Interviewer: The site on this bacterial lactate dehydrogenase combines a strand with free backbone groups, hydrophobic side chains and scattered charges of both signs. How does a minibinder cover the greasy parts while compensating the polar groups for the water they lose?

The target sequence is: MPRIVYFTSQNPAVSRILLEYAPADFEIVVHPIDTDDEKKISLVGDADFLLLFPGRLSGAVLKAAKNVKLIQLVSAGFDELDLELCRKLGIQVANNGGTNAQDVAEHTVALILGVYRRLVDLDKFVRTNRWDELEIGLSTHTISGKTVGIIGLGHIGRQVARLLRGFGAYLIYNDVEEAQPELERELRISRLGLVELLQSSDIVTLHVPLTEQTRHLIGRRELSHMKTTALLINTCRGQVIDEQALTSILKENRIMGAGLDVLEEEPPDINHPLLSLENVLITPHVAGVTLDTWRRRSEIIYQNMQRVWEGNDPLSPLLTL

The starting binder is: MLEEKKYLTPEGYLVTYLRTRRGFMGELELPDGVMYVYHDHDLEKLEKAVMKKFEEVVRRESQ

Co-folded model of the target and the binder:
Amino acid sequence: MPRIVYFTSQNPAVSRILLEYAPADFEIVVHPIDTDDEKKISLVGDADFLLLFPGRLSGAVLKAAKNVKLIQLVSAGFDELDLELCRKLGIQVANNGGTNAQDVAEHTVALILGVYRRLVDLDKFVRTNRWDELEIGLSTHTISGKTVGIIGLGHIGRQVARLLRGFGAYLIYNDVEEAQPELERELRISRLGLVELLQSSDIVTLHVPLTEQTRHLIGRRELSHMKTTALLINTCRGQVIDEQALTSILKENRIMGAGLDVLEEEPPDINHPLLSLENVLITPHVAGVTLDTWRRRSEIIYQNMQRVWEGNDPLSPLLTL
Amino acid sequence: MLEEKKYLTPEGYLVTYLRTRRGFMGELELPDGVMYVYHDHDLEKLEKAVMKKFEEVVRRESQ
Repeated sequence: MPRIVYFTSQNPAVSRILLEYAPADFEIVVHPIDTDDEKKISLVGDADFLLLFPGRLSGAVLKAAKNVKLIQLVSAGFDELDLELCRKLGIQVANNGGTNAQDVAEHTVALILGVYRRLVDLDKFVRTNRWDELEIGLSTHTISGKTVGIIGLGHIGRQVARLLRGFGAYLIYNDVEEAQPELERELRISRLGLVELLQSSDIVTLHVPLTEQTRHLIGRRELSHMKTTALLINTCRGQVIDEQALTSILKENRIMGAGLDVLEEEPPDINHPLLSLENVLITPHVAGVTLDTWRRRSEIIYQNMQRVWEGNDPLSPLLTL
Repeated sequence: MLEEKKYLTPEGYLVTYLRTRRGFMGELELPDGVMYVYHDHDLEKLEKAVMKKFEEVVRRESQ
């Protein structure tokens, strides 16, 4: 009987959704993620699979996982897992395979519309008995006819492009890799250098992984190239933006506003300066979090384990052998 | 029809049985947050599997 050890900090109700998808011929044991390493070492020795939320294990625990065939991440992100050590140990690793790309793309559009249409303010106005805001049309916008600059054209960036085409936006992108000509035609999207993208865009949206090369990719210099009417959207990682520089630019109204699902420090300090800005909409790192995504993640998680148990590669490998 | 049954053992273990799309799921949760999860199409087989693990865990933890 295959044995899954699930280390988690997840809400029990969400974990139950994931657990309901498990095959009957698998044994599952669930432990808190904050279980100490000595206990984790004793648990992983006879595990066939590890399931992680968040995707974090120490090297000592990894070295003890002698029978593990696959480490399956619940998340897409893998920056807290030592993939090179997993390779040396002969352990396969998979993430959620981009199953949250639609959810993150929809949340990106929600942040754009939330700022453009001032949804939070207007809802609050009605609840405080303010129905008639005649000047609202001077500070609201439509996506149609705008230029959207997409930084990063991976799974999420492509889905954002597809959605925003449907809104009547003009699309440009920047990526270290040039997209295939067929994809550029499908999306009606053109590649630009970063500076040209920033200067041309009414909306700039970030969809890159956090690496040494993308840390503070958008700093003071980059922000200075943006239109004064521009909107900045970040649903990837907070550290991709120089947050001090962004705060200064927003306070000075040197761009129109920002929609942020991520910050450099999470949770933010209660006195974080971005929390007081009227032109900033913030959500608590939930762009990929929907009921729908938990069902999709659950299906791929156990499909990967079944495939690996049968001697096949997982569908979403970060590392195969 | 079983929707959800939950009870606490004298030892402080939380036992839950619920219907799923694929049959039934059983959970045995220990006070420290450790949880064992089993699935079966047959509720009686599931109850036996959960109780077998419960007895094993109680014996181990009482040492």

Designer: We can approach that by comparing variants. All structures here, and all verdicts on whether binding improves, weakens or holds, are computed rather than measured. Each design makes a substitution in the best binder so far, the reference, and is compared with it. In the starting model, the binder's fourth strand pairs with the target's backbone at I28 and V30.

Interviewer: What does T16→G do in the binder's second strand?

Designer: It is inferior by the score, so the start remains the reference. Threonine only grazes the target's R16, yet with glycine there is no reliable model of the complex. So faint a contact hardly explains that. Glycine favors strands much less than threonine does, so it may unsettle the binder's sheet.

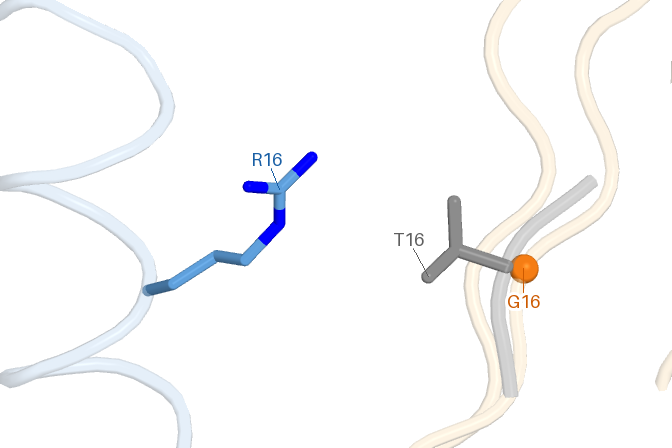
Binder T16→G near target R16, with the old side chain in gray, the new residue in orange and the target in blue. Only one of the repeated predictions is pictured each time, with dashes for its possible hydrogen bonds; some don't hold up in repeat predictions, and the text doesn't count them.

Interviewer: And E27→H, in the binder's third strand?

Designer: That design is also inferior and is set aside. The binder's glutamate forms a salt bridge with the target's R16, whereas the histidine variant cannot be placed with confidence. Histidine is mostly neutral, so it probably makes a poor partner for the arginine's positive charge.

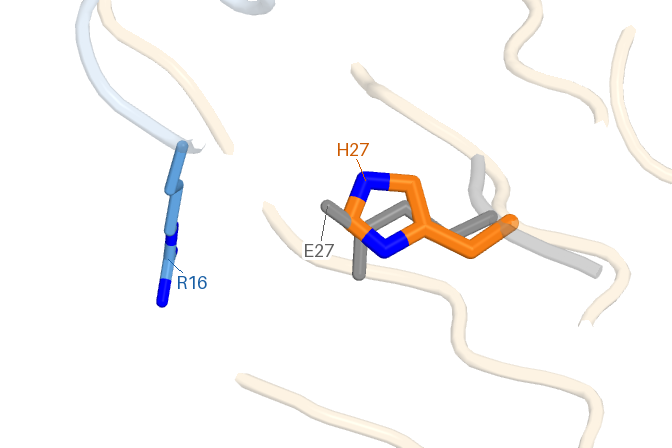
Binder E27→H, shown with target R16.

Interviewer: How does V37→L fare on the binder's fourth strand?

Designer: It is about level by the score, and valine stays. Both residues make the backbone hydrogen bond to the target's I28, but valine rests against target L19 and leucine against V30. Nearby, binder V34 gains contact with target L43, and binder Y36 with target E27, while contacts with the target's E20 and Y21 disappear. Those gains and losses may cancel.

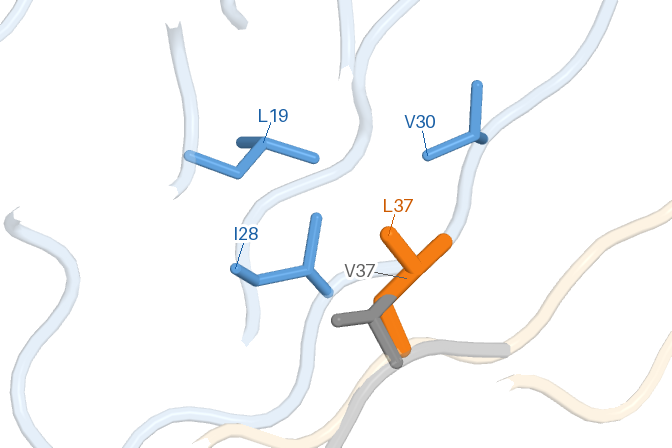
Binder V37→L among target L19, I28 and V30.

Interviewer: What about M35→V on the same strand?

Designer: By the score it is inferior, so methionine is kept. M35 bonds to the target's V30 backbone to backbone and also lies against it. Valine yields no dependable binding arrangement to inspect. Since valine generally suits strands, my inference is that this spot needs methionine's reach or flexibility.

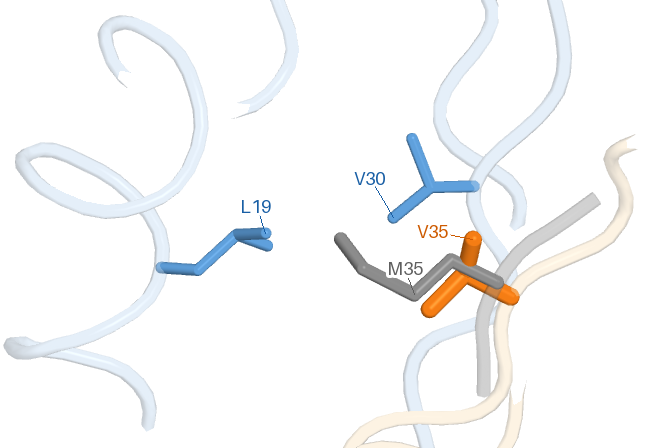
Binder M35→V with target L19 and V30.

Interviewer: Back on the binder's second strand, what comes of L18→Y?

Designer: This design is superior by the score and becomes the reference. Tyrosine sits against the target's R16 as leucine does, but an aromatic ring may offer a better surface for arginine's flat, charged end. Elsewhere, binder G33 gains a backbone hydrogen bond to target H31, binder V34 meets target L43, and the binder's positive K6 is no longer close to R16. The benefit could be spread across these changes.

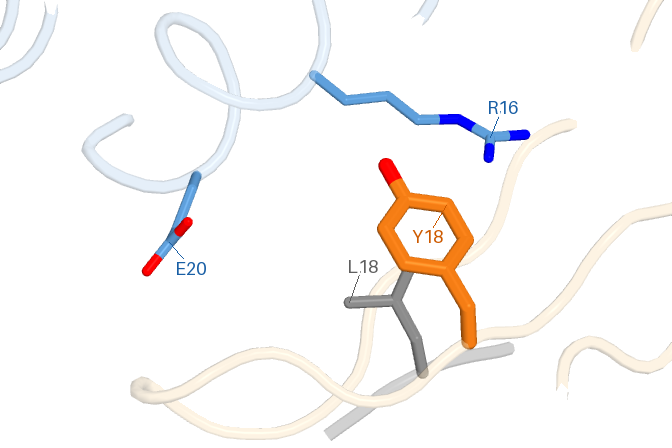
Binder L18→Y beside target R16 and E20.

Interviewer: With Y18 in place, what happens with R22→N in a binder loop?

Designer: The score is essentially unchanged, and arginine is retained. In this reference it touches the target's E20 and hydrogen-bonds to that residue's backbone. Asparagine makes no lasting contact, which suggests that these loop interactions contribute little.

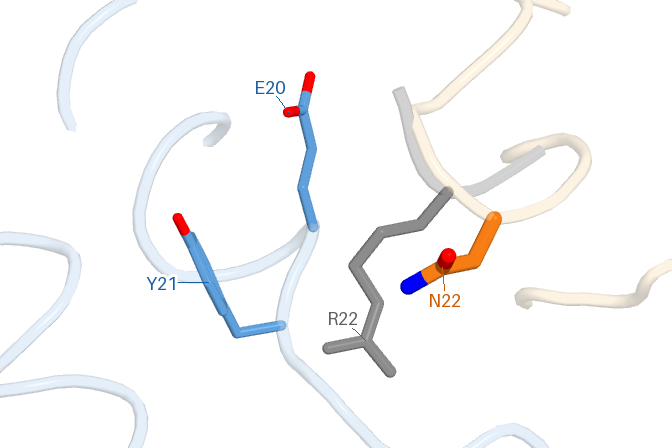
Binder R22→N near target E20 and Y21.

Interviewer: What does A49→K do in the binder's helix?

Designer: It gives a superior design, so K49 joins Y18 in the reference. Alanine has no persistent contact with the target, while lysine just brushes A24 in a target loop. That is too little to explain the result securely, although a long side chain ending in an amine could reach backbone oxygens that alanine cannot.

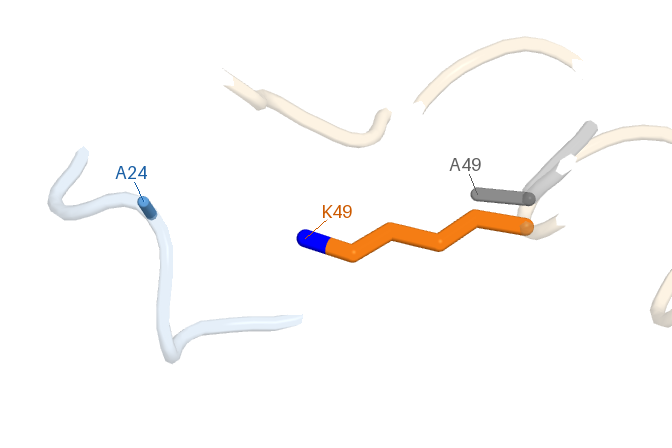
Binder A49→K with target A24.

Interviewer: And K53→G, a turn along that helix?

Designer: That is far inferior by the score, and K53 stays. The lysine forms a salt bridge with the target's E27, despite lying near the target's positive R3. Glycine contacts neither. The hydrogen bond from binder Y38 to that glutamate also goes, as do the contacts of binder G33 and V34 with target H31 and L43, respectively. Losing the bonds to E27 probably outweighs any relief from repulsion, and glycine may also loosen the helix.

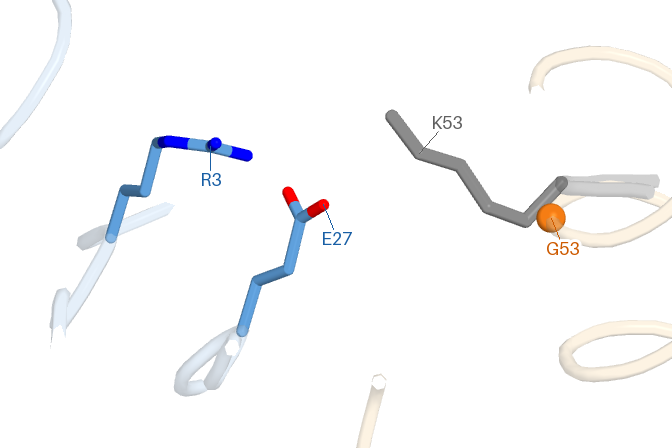
Binder K53→G with target R3 and E27.

Interviewer: How about D32→Y, in the loop before the binder's fourth strand?

Designer: The design is inferior and is not carried forward. In the current reference, aspartate makes a salt bridge with the target's K39. Tyrosine gives that up for a glancing touch on target P32, and again the binder's G33 loses H31 and its V34 loses L43. The charge pair may help hold this end of the strand against the target.

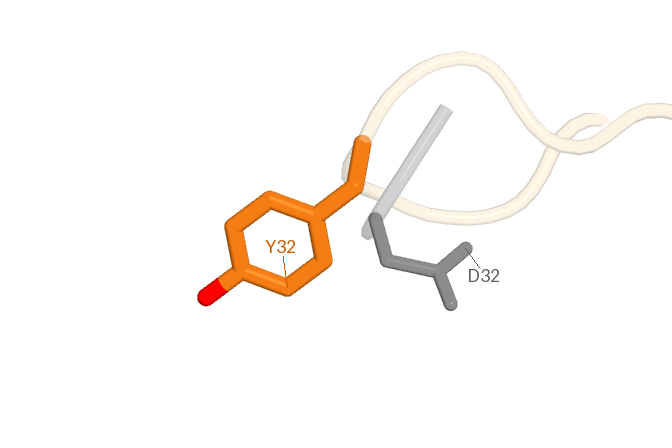
Binder D32→Y, with the old binder superimposed on the new pose and no target residue near enough to draw.

Interviewer: What is the result of Y38→F on the binder's fourth strand?

Designer: Phenylalanine is far inferior by the score, so tyrosine remains. Y38 both hydrogen-bonds to the target's E27 and leans on it. Phenylalanine lacks only the hydroxyl, yet keeps no stable target contact. The same G33 and V34 contacts vanish, and binder K53 is no longer near target R3. I infer that the hydroxyl anchors the ring and helps position the strand.

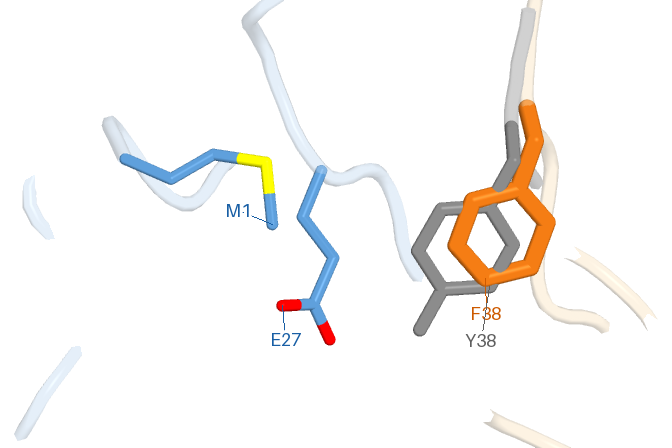
Binder Y38→F near target M1 and E27.

Interviewer: And V34→M, near the beginning of that strand?

Designer: It comes out inferior, leaving the reference as it is. Methionine keeps valine's contacts with the target's H31 and L43 and adds V29, but binder G33 loses its backbone hydrogen bond to H31. The longer side chain may gain its extra contact at the expense of the neighboring backbone's fit.

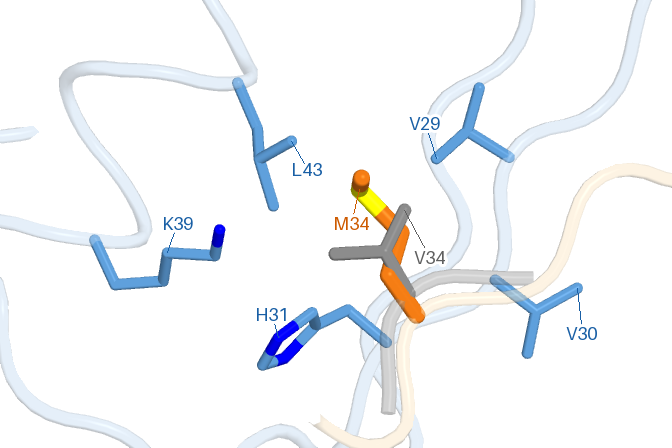
Binder V34→M among target V29, V30, H31, K39 and L43.

Interviewer: At the strand's other end, what does H39→T do?

Designer: Threonine is superior by the score, and the reference now carries L18→Y + A49→K + H39→T. Histidine hydrogen-bonds to the backbone of target L19 and touches A22 and A24. Threonine instead bonds to the backbone of A22 and lies against E20. Binder R21 also gains contact with target R295, and binder Y36 with target E27. A compact, strand-favoring residue with a hydroxyl may fit better where the target's helix gives way to a loop.

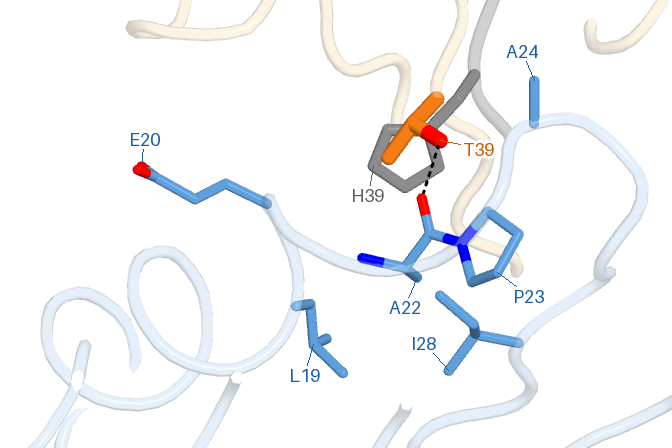
Binder H39→T with target L19, E20, A22, P23, A24 and I28.

Interviewer: How does the binder substitution R22→K compare with that reference?

Designer: The two are roughly tied, so arginine stays. Here it rests on the target's Y21, while lysine finds no consistent partner. Binder M1 picks up contact with target E20, and binder E27 settles against target R16. As with asparagine, losing this position's direct contact seems to cost little.

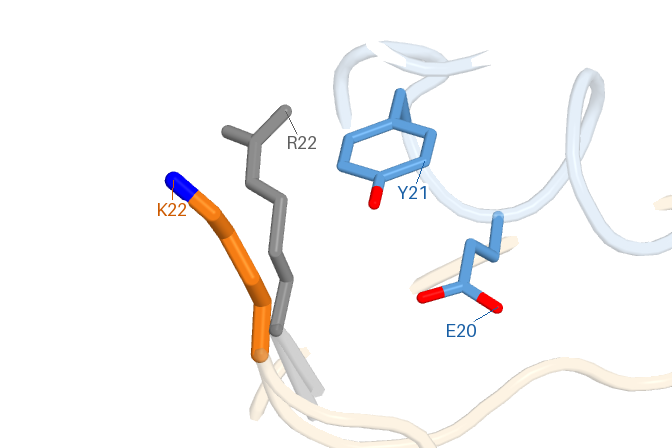
Binder R22→K near target E20 and Y21.

Interviewer: And D32→K in the binder?

Designer: The score rates it inferior, and aspartate is kept. The salt bridge to target K39 gives way to a faint contact with P32. The new M1 and E27 contacts appear here too, but binder V34 parts from target L43, and binder Y36 from target E27. Neutral tyrosine and positive lysine both fall short, so the missing negative charge is the simplest shared explanation.

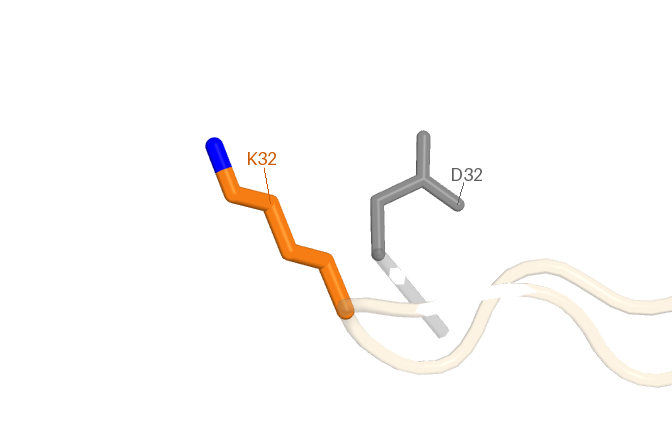
Binder D32→K, with the old binder overlaid on the new pose and no target residue close enough to show.

Interviewer: Which design is best overall?

Designer: It is L18→Y + A49→K + H39→T, which is far superior to the start by the score and has a confidently predicted interface. In that model, binder Y18 also hydrogen-bonds to target R16, and binder K49 to the backbone of target A24.

Its sequence is: MLEEKKYLTPEGYLVTYYRTRRGFMGELELPDGVMYVYTDHDLEKLEKKVMKKFEEVVRRESQ

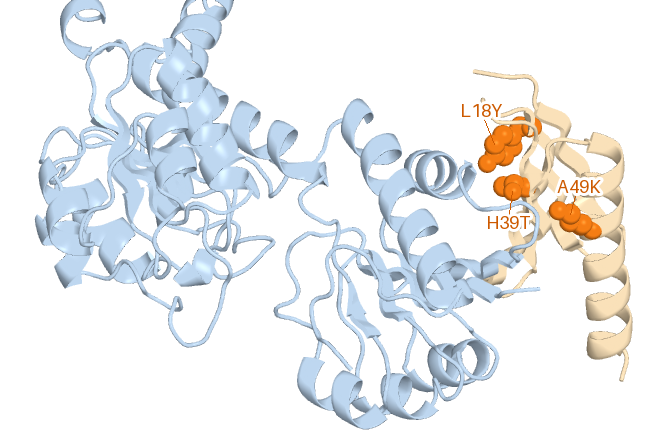
The whole final complex, with the target in pale blue, the binder in pale orange and the side chains from L18→Y + A49→K + H39→T as orange spheres.

Interviewer: So what does this target want from a binder?

Designer: The predictions favor a strand paired with the target's I28 and V30, carrying hydrophobic side chains of suitable shape: valine at binder position 34, methionine at 35, and valine or leucine at 37. Around it, they favor partners for the target's charges. Target E27 appears especially important, met by the hydroxyl of binder Y38 and the positive charge of K53. Target R16 is best served by glutamate at binder position 27 and tyrosine at 18, and target K39 by aspartate at 32. Threonine at binder position 39 and lysine at 49 supply hydrogen bonds to the target's loop backbone, while binder position 22 tolerates both asparagine and lysine.

The predictions argue against glycine at binder positions 16 and 53, replacing the acids at 27 and 32, shortening 35 to valine, and removing the hydroxyl at 38. As methionine at 34 suggests, they also disfavor extra side-chain contact that comes at the cost of a backbone hydrogen bond.